Mutational analysis of a nanobody designed against HypA

The target is the hydrogenase maturation nickel metallochaperone HypA from Corynebacterium diphtheriae, and the binder is a 112-residue nanobody.

Target sequence: MHELGLLSGVVSATESTIPSGKNRRVLRIALRVGARSGAIPEALEGAWPIASSGSACDGAELLIDFLDSIGGCNTVVLN

Starting design: EVQLVESGGGLVQAGGSLRLSCVASGITIEDHILAWYRQPPGNERDWVATIFEDKTAYADSVKGRFTVSRDNAKNTLYLQMNSLEPEDTATYYCWDFDTRIWGQGTLVTVSS

Here is the predicted structure of the unmutated complex.
């Protein structure tokens, strides 16, 4: 539930960064998650395939870094 | 009280099959996101498979060999494991995303 909603937002934000007129597949995403977000690393891993399916992020590797200093998440496309 | 109880683990030879069950009590799992994870001896817990509604997803290492399913009438999640390899040796856990509850685990040992 919580993880699926967060990851759906990651997919949406990532897709918004793809330049108009380009059809690019995302290979790898770095996700920085605030420690107070309530998200659990194992649950993010398990929900990611469901959240990313059928999107530009389908099949992409999710790299997760938990940070004490942020309250939300940041997404960086790595390839 | 809400509980998830895994069963069906045991010792099996490489190439063999096992079916794991995860019986839920205190909740109804019908609309939940459910997953199997495994923890190999001395290692971190790894994702295996997720089921949500009619969607399933699998870790690459088990794709084609493992099948996740559920029986809503029995309030039970299943993992059918075929073509088992020694690398599949682990304690297997079920997880419910909605209640955020783990089961106690069931040990699968695959011998060569």
């Amino acid at each position: 539930m919580h993880e699926l909603g967060l990851l759906s937002g990651v997919v949406s934000a990532t897709e918004s960064t793809i330049p108009s007129g380009k059809n690019r597949r995302v290979l790898r995403i770095a996700l920085r998650v605030g420690a107070r977000s309530g998200a659990i690393p194992e649950a993010l891993e398990g929900a990611w395939p469901i959240a990313s399916s059928g999107s530009a992020c389908d099949g992409a590797e999710l790299l997760i870094d938990f940070l004490d200093s942020i309250g939300g998440c940041n997404t960086v496309v790595l390839n | 009280e809400v509980q998830l109880v895994e069963s069906g683990g045991g010792l099996v030879q490489a190439g063999g099959s096992l079916r794991l069950s995860c019986v839920a009590s205190g909740i109804t799992i019908e609309d939940h996101i459910l997953a199997w994870y495994r923890q190999p001896p001395g290692n971190e817990r790894d994702w295996v498979a997720t089921i949500f509604e009619d969607k399933t997803a699998y870790a690459d290492s088990v794709k084609g060999r493992f099948t996740v399913s559920r029986d809503n009438a029995k309030n039970t999640l299943y993992l059918q494991m075929n073509s088992l390899e020694p690398e599949d040796t682990a304690t297997y856990y079920c997880w419910d995303f909605d209640t955020r509850i783990w089961g106690q685990g069931t040990l699968v040992t695959v011998s060569s």

Residues are numbered sequentially along each chain, without an antibody numbering scheme. All structures are computed, and every gain, loss or retention of binding is likewise a calculation rather than a measurement.

The starting design lies against a largely helical surface. Its CDR1 residue Ile33 touches target Leu4. In CDR2, Thr50 hydrogen-bonds to the backbone of target Gly46 and joins Phe52 against target Ile50, while Ala57 meets target Pro49. In CDR3, Trp95 contacts target Ala43, Phe97 covers target Ala43, Gly46 and Ala47, and Arg100 forms a salt bridge with target Glu3 and a hydrogen bond to the backbone of target Gly38. From the framework, Tyr37 and Trp102 flank target Glu42, with Tyr37 hydrogen-bonding to its backbone, and Trp47 spans target Glu45, Gly46 and Pro49.

This design is the first current lead. All mutations are in the nanobody, and each variant is built from and compared with the current lead.

1. With Ile33Thr, Phe97Ile and Arg100Val, predicted affinity falls. The variant cannot be placed reliably on the target, so any explanation rests on the former contacts. Valine cannot reproduce the salt bridge to target Glu3, and the smaller residues at 33 and 97 probably cover less of the nonpolar surface around target Leu4 and Ala47.

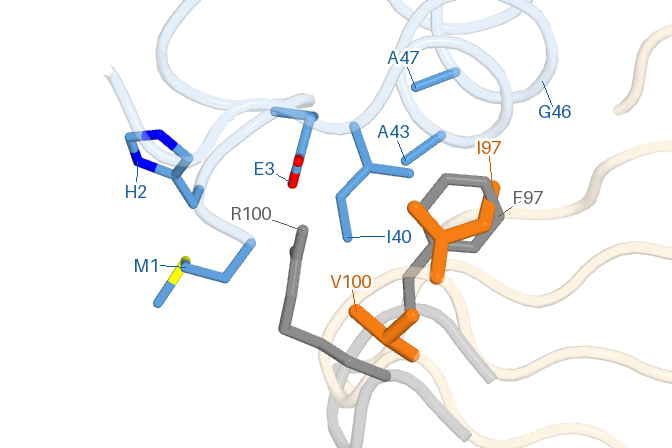
Phe97Ile and Arg100Val near target Glu3, Ala43, Gly46 and Ala47, with old side chains in gray, new ones in orange and target residues in blue. Only one of the repeated predictions is pictured each time, with dashes for its possible hydrogen bonds; a bond that most other predictions lack is treated as absent in the text.

2. Combining Phe97Asn, Asp98Glu and Arg100Asn is expected to reduce affinity greatly. No dependable pose emerges. Asparagine is a poor chemical match for the nonpolar patch beneath Phe97, and it lacks the charge and reach of Arg100. Asp98 only grazes target Met1 in the current lead, making its role harder to judge.

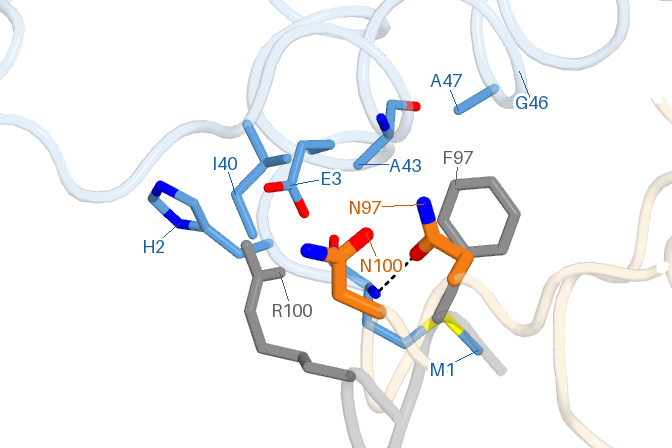
Phe97Asn and Arg100Asn beside target Glu3, Ile40, Ala43, Gly46 and Ala47.

3. Glu30Ser, Phe52His and Thr99Asn leave predicted affinity essentially unchanged. Positions 30 and 99 make no persistent target contact before or after mutation. His52 only brushes target Ile50, where phenylalanine rested against it, so a smaller, more polar ring appears tolerable. The starting design remains the current lead.

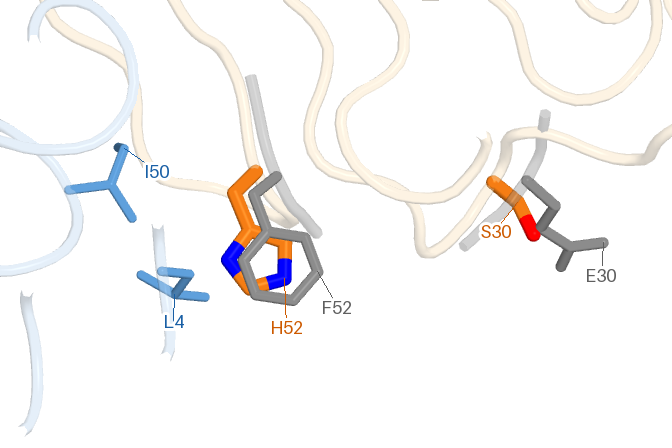
Phe52His and Glu30Ser, shown with target Leu4 and Ile50.

4. The pair Thr50Ile and Asp98Val brings a steep fall in predicted affinity. The binding arrangement is uncertain. Isoleucine replaces the hydroxyl of binder Thr50 with extra nonpolar bulk, which plausibly removes the hydrogen bond to target Gly46 and crowds the helix. The change beside target Met1 at position 98 may also contribute.

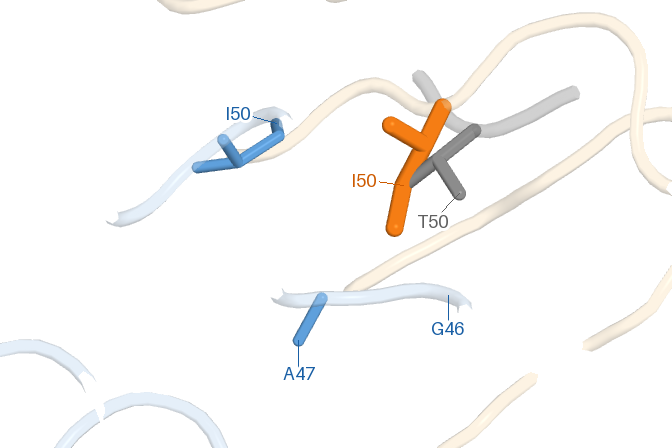
Thr50Ile next to target Gly46, Ala47 and Ile50.

5. A variant carrying Ile33Asp, Thr56Val and Arg100Lys is expected to reduce affinity. It has no well-defined pose. Aspartate brings charge to a position that faced target Leu4. Lysine stays positive but may be unable to engage target Glu3 and Gly38 together, as arginine's broad guanidinium group can. Thr56 had only marginal contact with target Ile50.

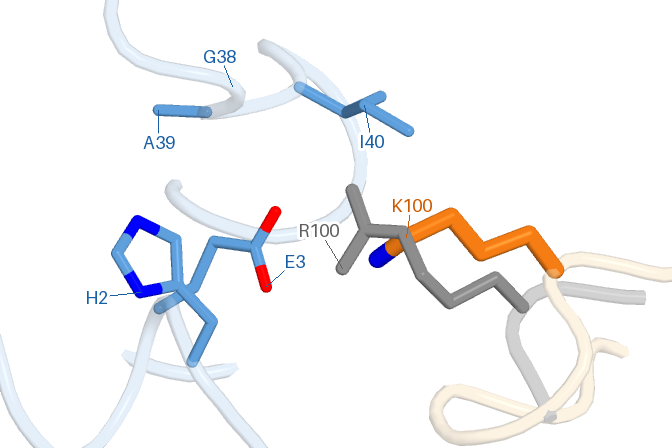
Arg100Lys near target Glu3, Gly38 and Ile40.

6. When Thr56Leu, Asp98Tyr and Arg100Glu are introduced, predicted affinity falls sharply. The complex is not modelled with confidence, but charge reversal at 100 offers a likely reason: an attraction to target Glu3 would become a repulsion. The effects of enlarging the peripheral residues 56 and 98 cannot be separated from this.

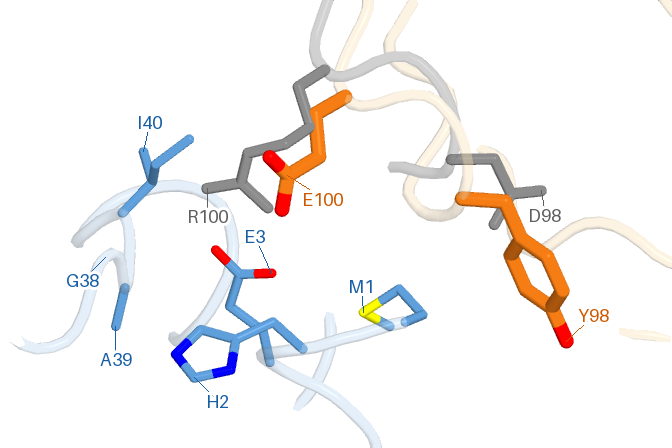
Arg100Glu and Asp98Tyr beside target Met1, Glu3 and Gly38.

7. With Phe52Tyr, Thr56Ile and Ala57Pro, predicted affinity rises. Tyr52 keeps its contact with target Ile50 and also reaches target Leu4. Pro57 extends from target Pro49 to Ile50, whereas Ile56 makes no lasting contact. Elsewhere, binder Asp98 settles against target Met1. Broader nonpolar coverage, perhaps aided by proline stiffening the backbone, may explain the gain. All three mutations pass into the new current lead.

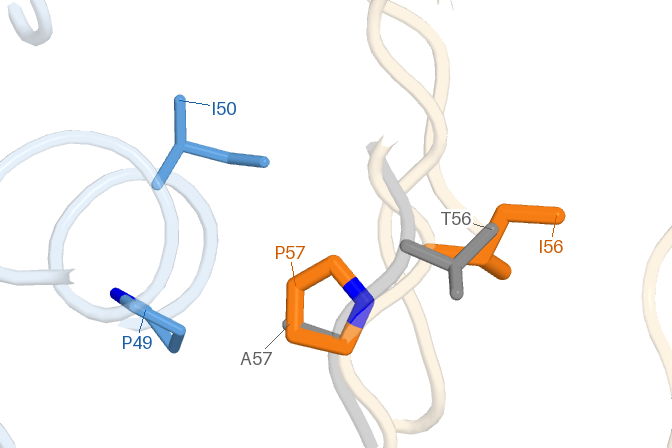
Ala57Pro and Thr56Ile alongside target Pro49 and Ile50.

8. Ile33Val, Thr50Arg and Pro57Leu together are expected to reduce affinity severely. No trustworthy pose is obtained. Arginine is probably too large for the position where threonine approaches the backbone of target Gly46. Valine shortens a side chain that touches target Met1 and Leu4 in the current lead, and leucine gives up the compact ring lying against target Pro49 and Ile50.

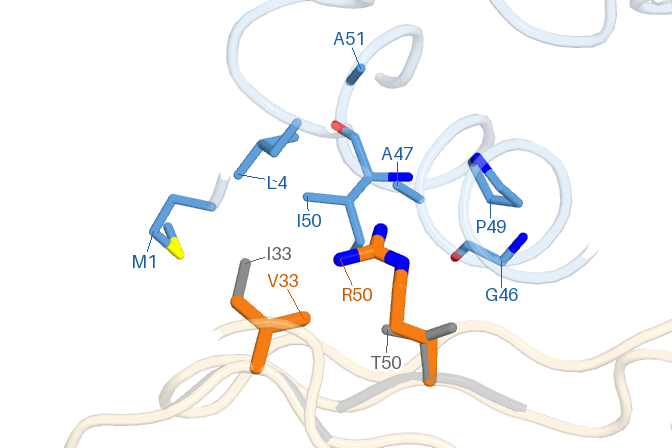
Thr50Arg and Ile33Val, with the variant superimposed on the earlier design's pose, near target Leu4, Gly46 and Ile50.

9. For Pro57Glu, Phe97Asp and Asp98Tyr, predicted affinity falls a long way. Glu57 retains contact with target Pro49 and Ile50 and adds a hydrogen bond to target Ser53, while binder Thr50 gains packing against target Gly46. However, Asp97 abandons the patch at target Ala43, Gly46 and Ala47 and sits close to the like-charged target Glu3. Tyr98 loses hold of target Met1. Lost packing and repulsion seem to outweigh the new interactions.

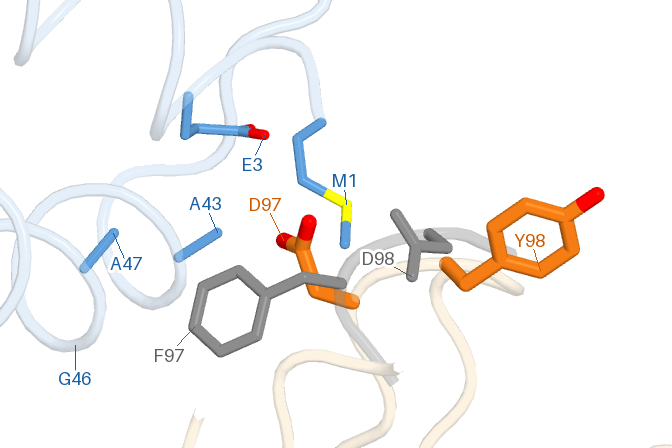
Phe97Asp and Asp98Tyr with target Met1, Glu3, Ala43, Gly46 and Ala47.

10. Thr50Leu, Tyr52Lys and Asp98Ser produce a large fall in predicted affinity. The variant's placement is unresolved. Leucine has no hydroxyl to offer target Gly46, and lysine substitutes a flexible, charged chain for the ring against target Leu4 and Ile50. Serine may also weaken the contact with target Met1.

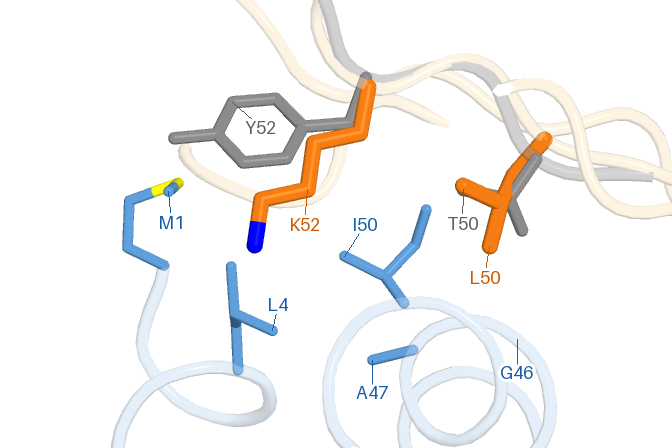
Tyr52Lys and Thr50Leu, with the variant overlaid on the earlier design's pose, beside target Leu4, Gly46 and Ile50.

11. Thr50Leu, now accompanied by Tyr52Val and Asp98Ile, is expected to reduce affinity greatly. A reliable pose is again absent. Making all three positions nonpolar does not rescue the design. The shared leucine is a reasonable suspect, although valine may also be too short to span target Leu4 and Ile50.

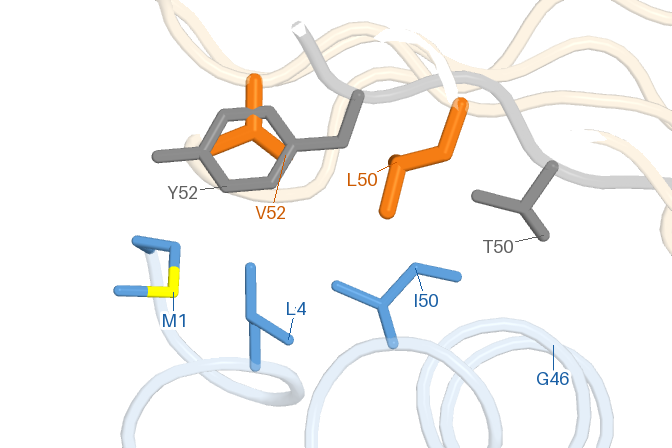
Thr50Leu and Tyr52Val near target Leu4, Gly46 and Ile50.

12. On introducing Phe97Ser, Asp98Phe and Arg100Ser, predicted affinity falls heavily. The model settles on no clear arrangement. Serine can replace neither the ring over target Ala43, Gly46 and Ala47 nor the arginine, which in the current lead touches target Ile40 as well as Glu3 and Gly38. A phenylalanine at neighbouring position 98 apparently does not compensate.

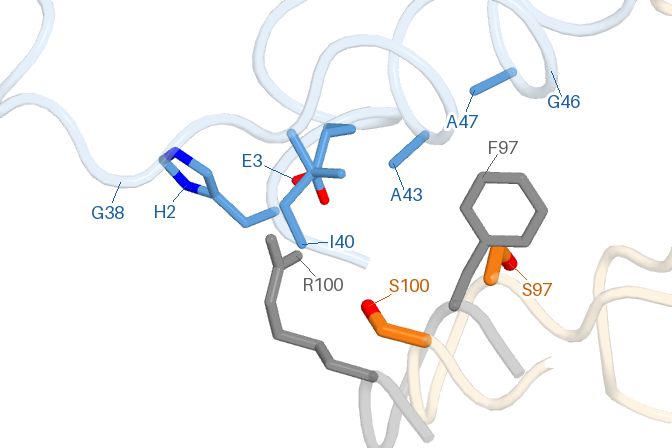
Phe97Ser and Arg100Ser beside target Glu3, Gly38, Ile40, Ala43 and Ala47.

13. Ile33Met with Phe97Leu is expected to enhance affinity. Met33 keeps target Met1 and Leu4 and extends to Ala47 and Ile50, suggesting that its long, flexible chain links these nonpolar surfaces well. Leu97 preserves the phenylalanine's contacts and adds target Met1, which binder Asp98 releases. Binder Lys55 now meets target Ser53, and binder Trp95 meets target Glu42. Both mutations are retained in the current lead.

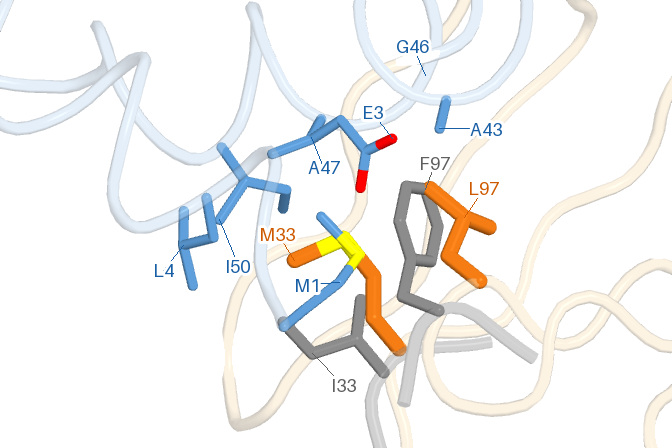
Phe97Leu and Ile33Met among target Met1, Leu4, Ala43, Ala47 and Ile50.

14. With Thr50Ser, Pro57Gly and Leu97Val, predicted affinity falls. Ser50 maintains both the hydrogen bond to target Gly46 and contact with target Ile50, so the loss more likely arises elsewhere. Gly57 scarcely reaches target Pro49 and Ile50, and Val97 keeps target Met1 and Ala43 but loses Gly46 and Ala47. Binder Lys55 also parts from target Ser53.

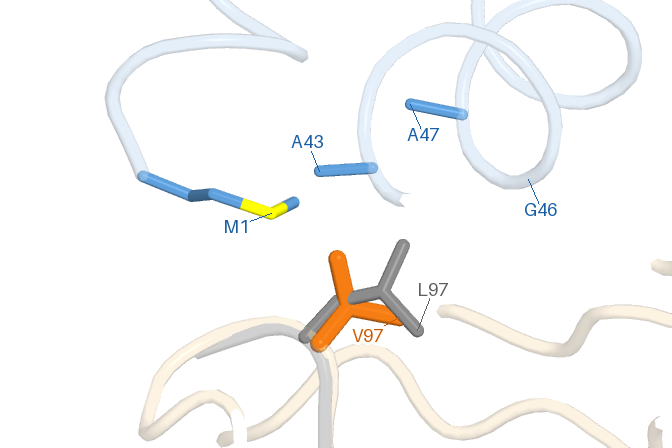
Leu97Val facing target Met1, Ala43, Gly46 and Ala47.

15. The set Tyr52Val, Pro57Val and Trp95Arg is expected to reduce affinity drastically. Its pose cannot be established. Arginine might seem suited to target Glu42, but it replaces an indole that also rests on target Ile40 and Ala43. Losing that surface, along with the rings facing target Leu4, Pro49 and Ile50, probably undermines packing in both CDR2 and CDR3.

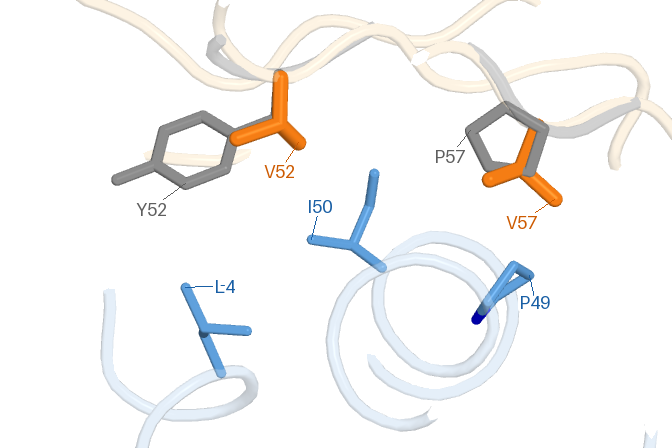
Pro57Val and Tyr52Val, with the variant placed on the earlier design's pose, near target Leu4, Pro49 and Ile50.

16. With His32Leu, Leu97Phe and Thr99Asn, predicted affinity rises. Positions 32 and 99 have no sustained target contact in either form. The restored Phe97 covers target Ala43, Gly46 and Ala47 but gives up Met1. Binder Trp95 loses target Glu42, and binder Arg100 loses target Ile40. These contacts do not explain the improvement. The variant becomes the current lead.

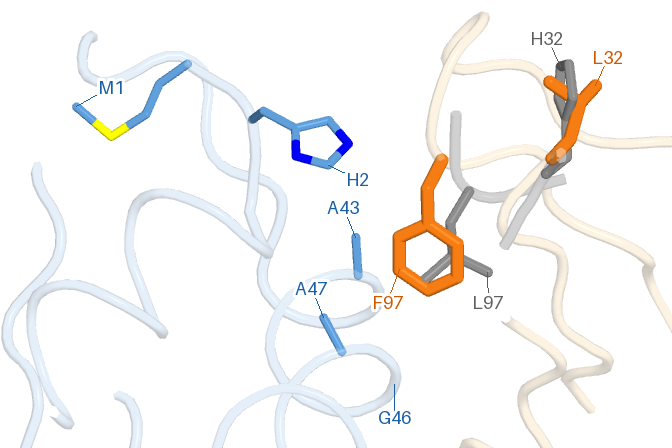
Leu97Phe and His32Leu, shown with target Met1, Ala43, Gly46 and Ala47.

Variant 16 is the best design overall. It differs from the start by His32Leu, Ile33Met, Phe52Tyr, Thr56Ile, Ala57Pro and Thr99Asn. Its predicted affinity is far higher, although confidence in the modelled interface is only moderate.

Final design: EVQLVESGGGLVQAGGSLRLSCVASGITIEDLMLAWYRQPPGNERDWVATIYEDKIPYADSVKGRFTVSRDNAKNTLYLQMNSLEPEDTATYYCWDFDNRIWGQGTLVTVSS

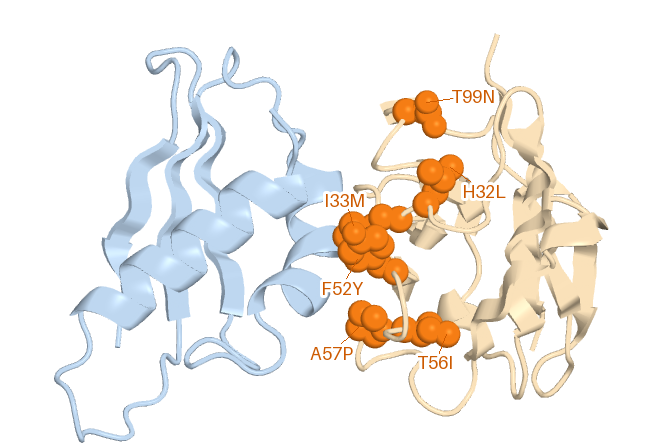
The whole final complex, with the target in pale blue, the binder in pale orange and side chains that differ from the start as orange spheres.

Because mutations always arrive in groups, preferences at individual positions remain inferences. The predictions favor close nonpolar coverage of target Leu4 and the helical face from Ala43 to Ile50. On the binder, this means methionine at 33, an aromatic ring such as tyrosine at 52, proline at 57, and phenylalanine or leucine at 97. Binder Trp95 and the untested framework residues Tyr37, Trp47 and Trp102 complete the surface.

The predictions also favor keeping the polar anchors: a small hydroxyl-bearing residue at binder position 50 for the backbone of target Gly46, and arginine at 100 for target Glu3 and Gly38. They disfavor bulky residues at 50, short side chains at 33 and 97, and negative charge at 97 or 100, close to target Glu3. Binder Asp98 is also worth keeping, since every variant that replaces it is predicted to bind much more weakly, though always alongside changes at more central positions.